Designing a minibinder against a universal stress protein

The target is a universal stress protein from Desulfobacteraceae, or possibly one domain of it. Its site takes in the N-terminus, the face of an early helix, and a helix, loop and strand near the C-terminus.

Target sequence: MKKIEKILVGVDLSEYSTLAIEYAVEFAKASNAEILLLNVLNQRDINGVKMASAYYPNGIDLERYITDSKTERYNAIRALVKEKFFEVKSTMSIHVNMGVPFEEILNFAKDENIDLIVIGNKGRSNLSRTLFGSNAEKIFRHAKVPVVSVRDRDNFSRKS

Starting binder, 69 residues: MSELVERLLKRGKVPIPMPPKGGEVVVPPPANAEDPEEKKEAREILREVLEVLLEMAEEYEEELEEEEQ

Predicted structure:
Amino acid sequence: MKKIEKILVGVDLSEYSTLAIEYAVEFAKASNAEILLLNVLNQRDINGVKMASAYYPNGIDLERYITDSKTERYNAIRALVKEKFFEVKSTMSIHVNMGVPFEEILNFAKDENIDLIVIGNKGRSNLSRTLFGSNAEKIFRHAKVPVVSVRDRDNFSRKS
Amino acid sequence: MSELVERLLKRGKVPIPMPPKGGEVVVPPPANAEDPEEKKEAREILREVLEVLLEMAEEYEEELEEEEQ
């Protein structure tokens, strides 16, 4: 019987990321699975900085932006783990990649032989009428392993 | 409980409201997992996920009943 050995959690540092990690910890208990935390520096943001650096070549350094952004995201996730998940820290690893979020999640899952993907499914509350975010839907449609999407029940309501 | 898990495994997208927040479990369509062994492994993983989610739901309901007594 196949066991859960590696769990990928998509982390965007919202409250839904913390909840997604909490579920991943529960799924990991039986087999003491590895939990790989992945944040993706969105290619759209990188492209925006590229355009700005063409206008301000002496004031904007794209490579520094990327390096600083990766470091900031890594440190923020590390702080979250230390604050709320210290007891299970030894089973966790932190990864910050760049690219299109749903593509990077799918590629990482394939490259690392992930058994289960866990994602938070809410970026902005004023868009709560959709059942899934665009990224979550694309992950569901293309993943070859099970996907758990975690969301707030209050935002799941149609009108309240 | 095992029968409920088997029914959920066949339906695909399963929105499971869980304390403290809701959860949702999705099995990839068969076209995504073309290899029969990969399909079997994904189904086994999904079974474990569903069993964990159901245990969490049952524990939460038991705690509420004890607090009412």

At the start, the binder lays a strand alongside target V148 to R151, while its second helix runs from the target's N-terminus across to Y23, E26 and F27. Every structure and every shift in binding described here comes from computational prediction, with nothing measured. Each step makes its changes to the best design so far, called the template, and the changed residues always belong to the binder.

1. The binder bearing E24→L, I45→A and E48→A is predicted to underperform the template. In the template, E24 forms a salt bridge with target R151, I45 rests against target K2, K3, I4 and P146, and E48 lies on I4. The variant has no reliable modelled pose, so its contacts are unknown. Losing a charge pair while trimming the helix side chains is a plausible cause.

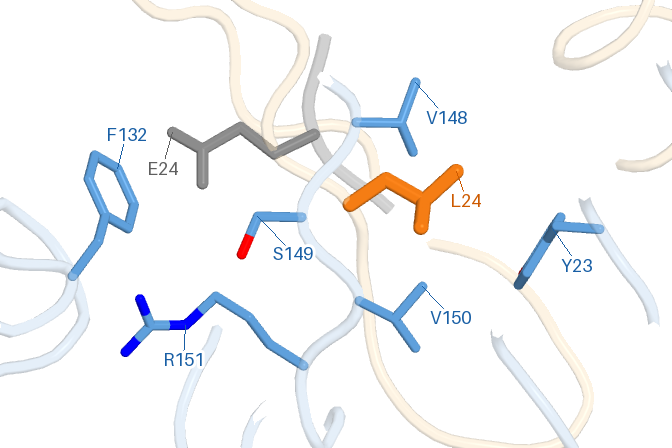
E24→L near target Y23 and V148 to R151, with the old side chain in gray, the new one in orange and target residues in blue. Dashes in these pictures mark polar contacts in a single prediction; a bond that most other predictions lack is treated as absent in the text.

2. With G22→L and E59→R, predicted affinity rises relative to the template. G22 only grazes the target, whereas L22 hydrogen bonds through its backbone to target Y23. E59 has no lasting contact, but R59 forms a salt bridge with target E26, despite the like charge of target K29 nearby. Either new interaction could explain the gain, and both changes carry forward.

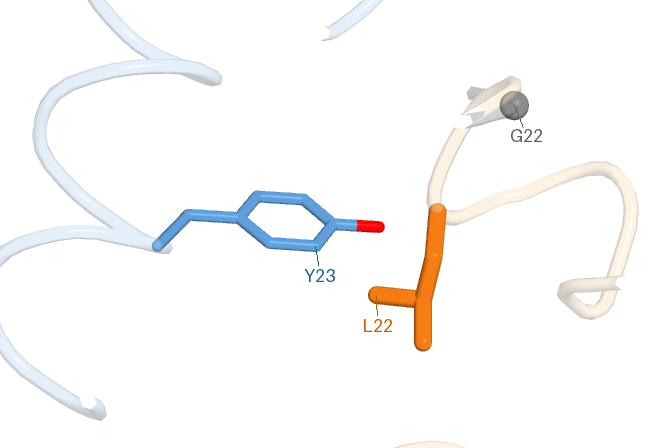
G22→L beside target Y23, with the old binder laid onto the new pose.

3. Between the template and the variant with K21→E and E48→Q, the better predicted binder is the variant. Position 21 makes no stable contact in either form. Q48 still lies against target I4 and adds a hydrogen bond to the backbone of target K2, while binder E44 loses its own bond there. Glutamine's amide can donate to a backbone carbonyl, which may suit this spot. Both changes join the template.

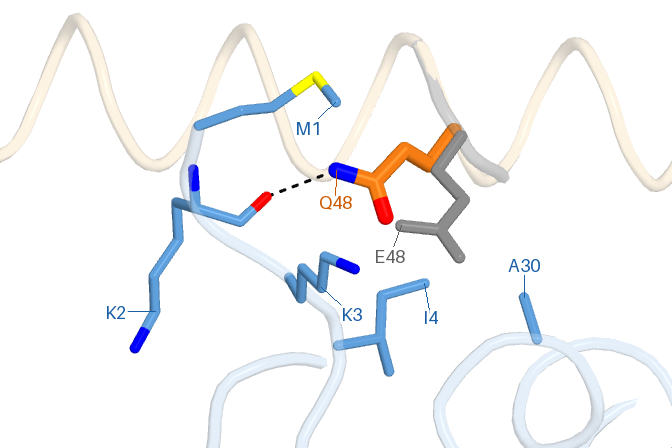
E48→Q with target M1 to I4 and A30.

4. The binder carrying V26→Q and M56→R is expected to perform about like the template. Q26 keeps the backbone pairing with target S149 but gives up valine's contact with target F132. R56 stays against target E26 and loses methionine's contact with Y23. These losses leave little mark on the outcome, for reasons the contacts do not show. The template stays.

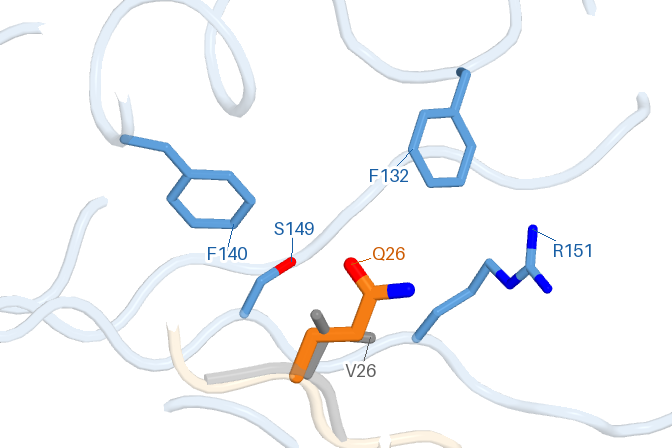
V26→Q with target F132, F140, S149 and R151.

5. With E38→D and V52→S, computed affinity falls below the template's. E38 only brushes target K144, and the shorter D38 has no persistent contact. V52 sits against both target E26 and F27, while S52 reaches only F27. A small polar side chain probably covers this helix face less well, and the pair is dropped.

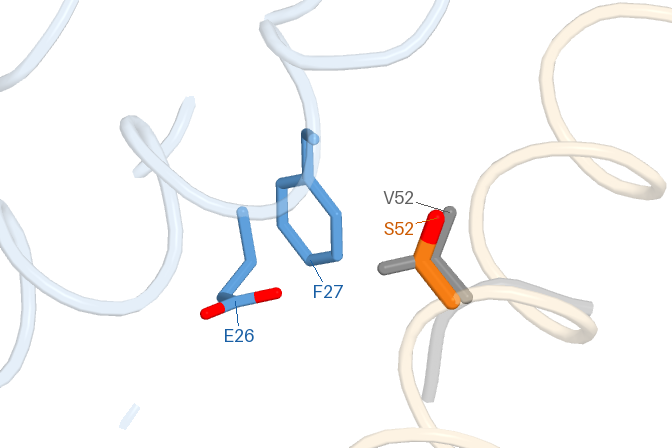
V52→S with target E26 and F27.

6. Of the template and the variant with E21→R and L46→F, neither is clearly the better predicted binder. R21 grazes target L19, where E21 has no regular partner. F46 just brushes target P146, as L46 does. Neither the reversed charge nor the aromatic ring builds a substantial contact, which fits the even result. The template is unchanged.

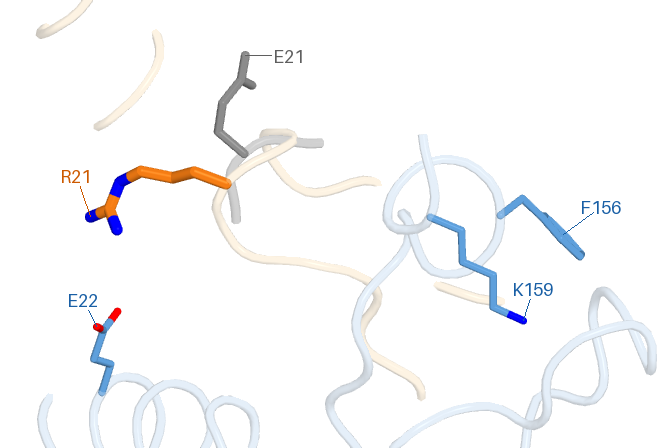
E21→R with target E22, F156 and K159.

7. The binder with E38→W and E44→F is predicted to do worse than the template. W38 still only skims target K144, and F44 lies on target M1 and K2 as the glutamate does, so the rings find no new partners. The pose also shifts. The binder strand gains backbone bonds to target S149 and V147 and a contact with F140, but loses its backbone bond to R151, and binder M18 and L22 lose their interactions with target Y23. The trade appears unfavorable, and neither change is kept.

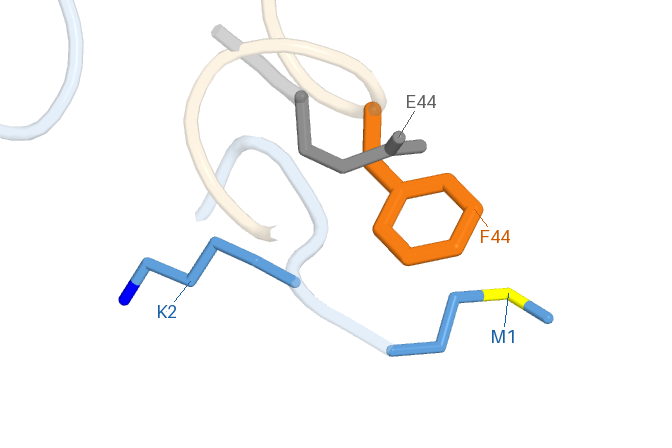
E44→F with target M1 and K2.

8. For V25→L with V52→A, modelled affinity is lower than the template's. L25 retains valine's contacts with target Y23 and V150 and adds V148. Elsewhere, binder M18 and Q48 gain hydrogen bonds involving the backbone, to target R153 and I4 respectively. Yet A52, like serine before it, keeps target F27 and loses E26. That loss may outweigh the additions, though the two changes cannot be separated. The template stands.

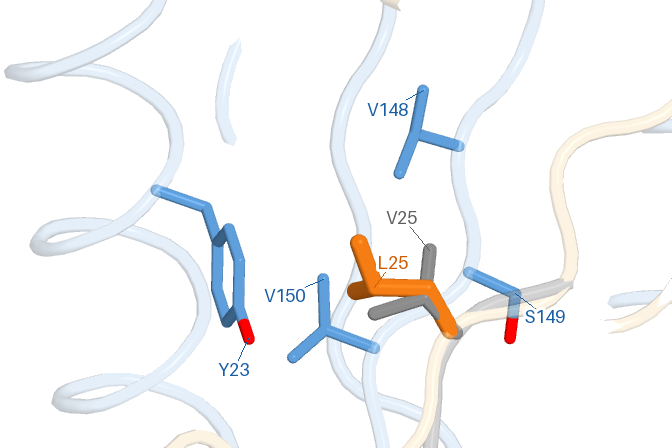
V25→L with target Y23, V148, S149 and V150.

9. Comparing the template with the variant bearing M18→A and V52→M, the prediction favors the template. M18 rests on target Y23, which A18 hardly reaches. M52 touches target F27 but not E26, so a longer side chain does not preserve valine's fit either. New contacts from the binder strand to target V148 and F140 apparently fail to compensate, and both changes are discarded.

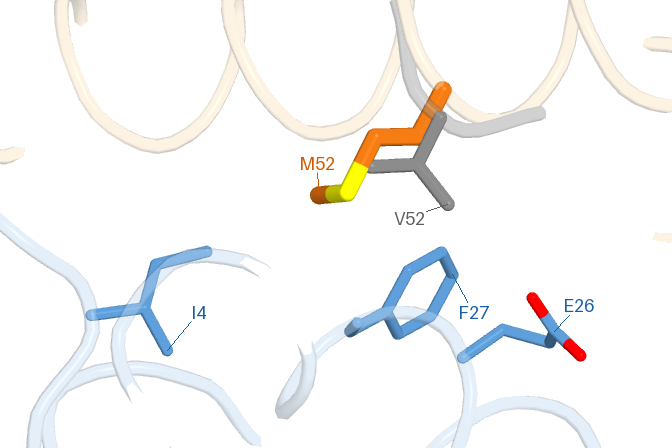
V52→M with target I4, E26 and F27.

10. The binder bearing P28→A and V52→T is predicted to outperform the template by a wide margin. A28 keeps proline's contact with target F140 and adds a backbone hydrogen bond to V147. Proline has no backbone NH, so replacing it plausibly lets the strand pairing extend. T52, branched at the beta carbon like valine, holds both target E26 and F27. Binder K13 gains a salt bridge with target E137, and both it and binder V26 now lie against F140, while binder V27 and N32 lose contacts. Both changes carry forward and share the credit.

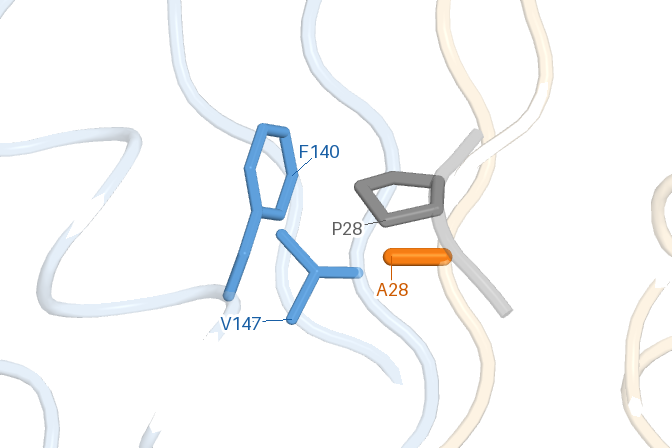
P28→A with target F140 and V147.

11. With L22→T, E24→K and V27→H, predicted affinity drops far below the template's. T22 loses the backbone bond to target Y23. K24 keeps its backbone pairing with target R151 but loses glutamate's packing and salt bridges with R151 and R153, and a positive charge beside these arginines is probably unwelcome. H27, like valine, only skims target V147 and V148. Binder A31 also loses its hold on target H142 and A143. None of the changes survives.

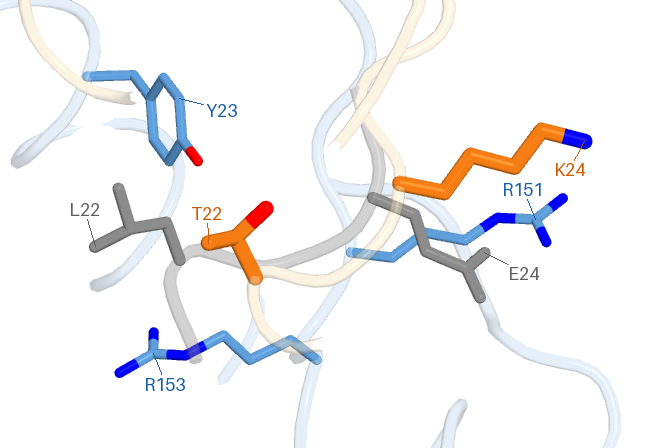
E24→K and L22→T with target Y23, R151 and R153.

12. Of the template and the variant with K13→R, E41→V and E44→D, the stronger binder in the model is the variant. R13 preserves the salt bridge with target E137 and the contact with F140, though it leaves F132. V41 rests on target K2 just as E41 does. D44 stays against target M1 and K2 and adds a hydrogen bond to the K2 backbone. That bond may help, but no change is tested alone. All three enter the template.

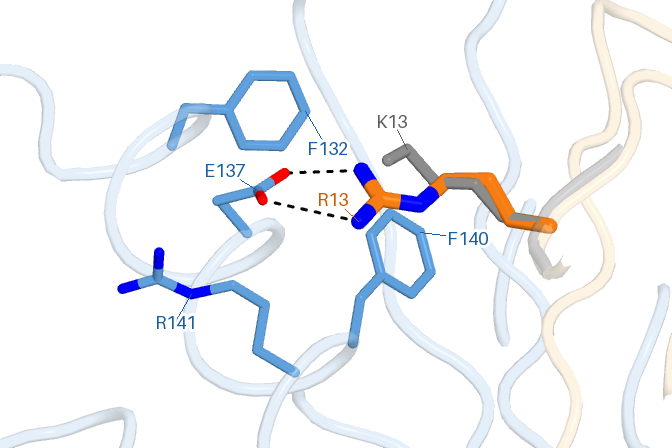
K13→R with target F132, E137, F140 and R141.

13. The binder carrying E24→Q, L46→T and Q48→S is expected to fall short of the template. Q24 keeps the backbone bond to target R151 and the packing on R151 and R153, but a neutral amide cannot form salt bridges. T46 only grazes target P146, which L46 now lies against. S48 seems too short to replace glutamine's hydrogen bonds to the backbone of target K2 and I4. Binder A31 again loses its contacts, and the template is retained.

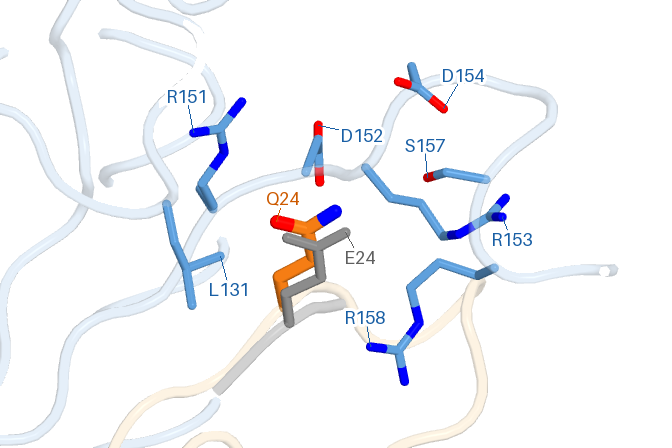
E24→Q with target R151, R153 and their neighbors.

14. With L53→P and L64→Q, computed affinity decreases sharply from the template's. L53 lies against the rings of target Y23 and F27, while P53 keeps only F27. Proline also tends to disrupt a helix, here one that carries much of the interface. Position 64 has no sustained target contact before or after, making the proline the likelier cause. Both changes are rejected.

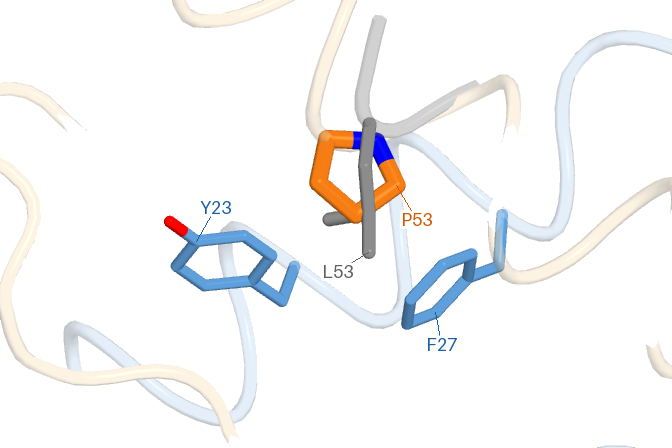
L53→P with target Y23 and F27.

15. Between the template and the variant with V26→H and I45→A, the template is by far the better predicted binder. H26 keeps the backbone pairing with target S149 but loses valine's contact with F140. A45 retains target P146 and no longer reaches K2 or I4. Its binder neighbors suffer too, with D44 losing its bond to target K2 and Q48 its contact with K3. Isoleucine may help seat the helix against the N-terminus, although the histidine could share the blame. The template holds.

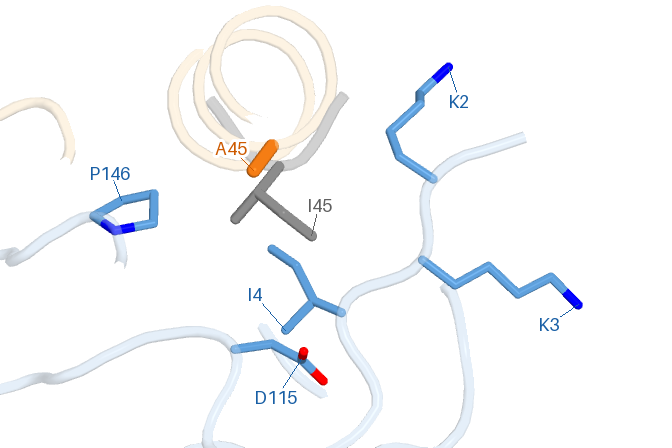
I45→A with target K2, K3, I4, D115 and P146.

16. The binder with M18→Q and L53→K is predicted to perform far worse than the template. Q18 exchanges methionine's packing on target Y23 for a hydrogen bond to it. K53 stays on Y23 but loses target F27. Both changes put polar groups where nonpolar side chains cover aromatic rings, probably a poor trade even with the new bond. Neither is kept.

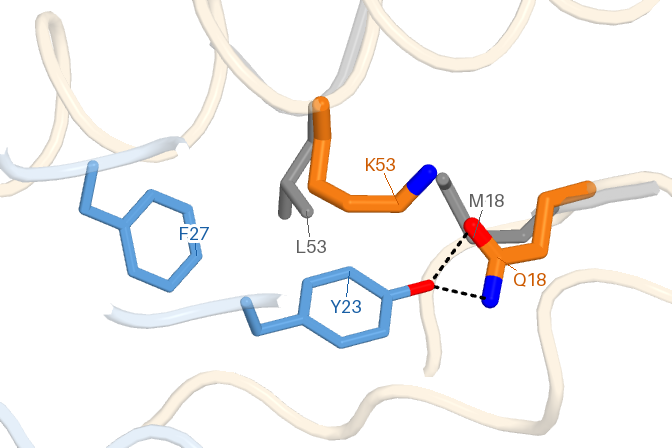
L53→K and M18→Q with target Y23 and F27.

17. With G23→Q and I45→Y, modelled affinity is much lower than the template's. Binder G23 only brushes target R151 and R153, whereas Q23 lies on target L19 and hydrogen bonds to Y23. Y45 keeps isoleucine's partners, adds target K3 and D115, and hydrogen bonds to D115. However, binder L22 loses its bond to target Y23, and binder E24 its salt bridge with R153. Perhaps the loop needs glycine's flexibility or the tyrosine is too bulky, but the contacts do not settle it. Both changes are dropped.

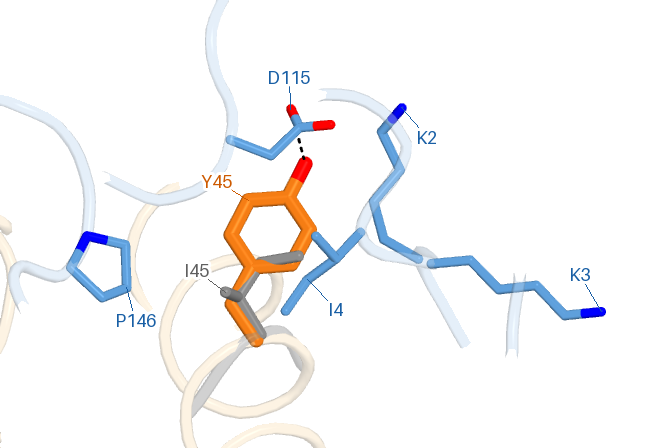
I45→Y with target K2, K3, I4, D115 and P146.

The best design overall comes from step 12. It has a confidently modelled interface and is predicted to bind far better than the starting design. It carries K13→R, K21→E, G22→L, P28→A, E41→V, E44→D, E48→Q, V52→T and E59→R.

Final sequence: MSELVERLLKRGRVPIPMPPELGEVVVAPPANAEDPEEKKVARDILRQVLETLLEMAERYEEELEEEEQ

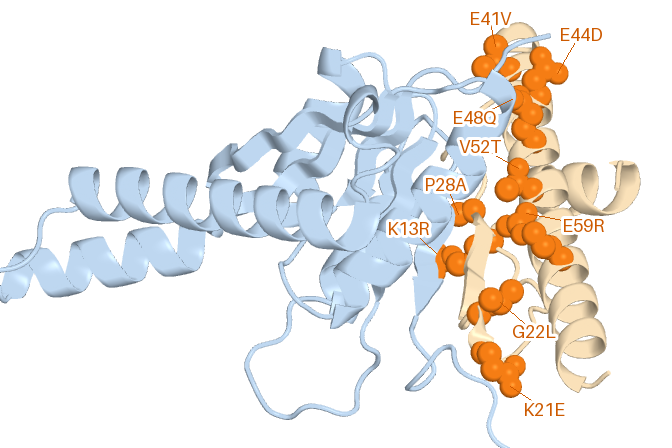
The final complex, with the target in pale blue, the binder in pale orange and the side chains that differ from the start as orange spheres.

What does this target want from a binder? Since changes always come in groups, each preference is an inference. The predictions favor a strand whose positions 24, 26 and 28 pair with the backbone of target R151, S149 and V147. That suggests a residue with a free backbone NH at 28, such as alanine, with valine at 26 helping to cover target F140. They also favor complementary charges: glutamate at 24 for target R151 and R153, and arginine at 13 and 59 for target E137 and E26.

Against target Y23 and F27, the favored designs place nonpolar side chains at binder M18, V25, V49 and L53, with beta-branched threonine or valine at 52 spanning target E26 and F27. At the target's N-terminus, they use isoleucine at 45, flanked by aspartate at 44 and glutamine at 48 to hydrogen bond with the backbone.

The predictions argue against removing or reversing the charge at 24, putting proline or lysine at 53, straying from the branched shape at 52, and swapping isoleucine at 45 for something much smaller or larger. Large aromatics at 38 and 44 bring no predicted benefit either, and extra contacts seem to offer little when they come at the cost of established ones.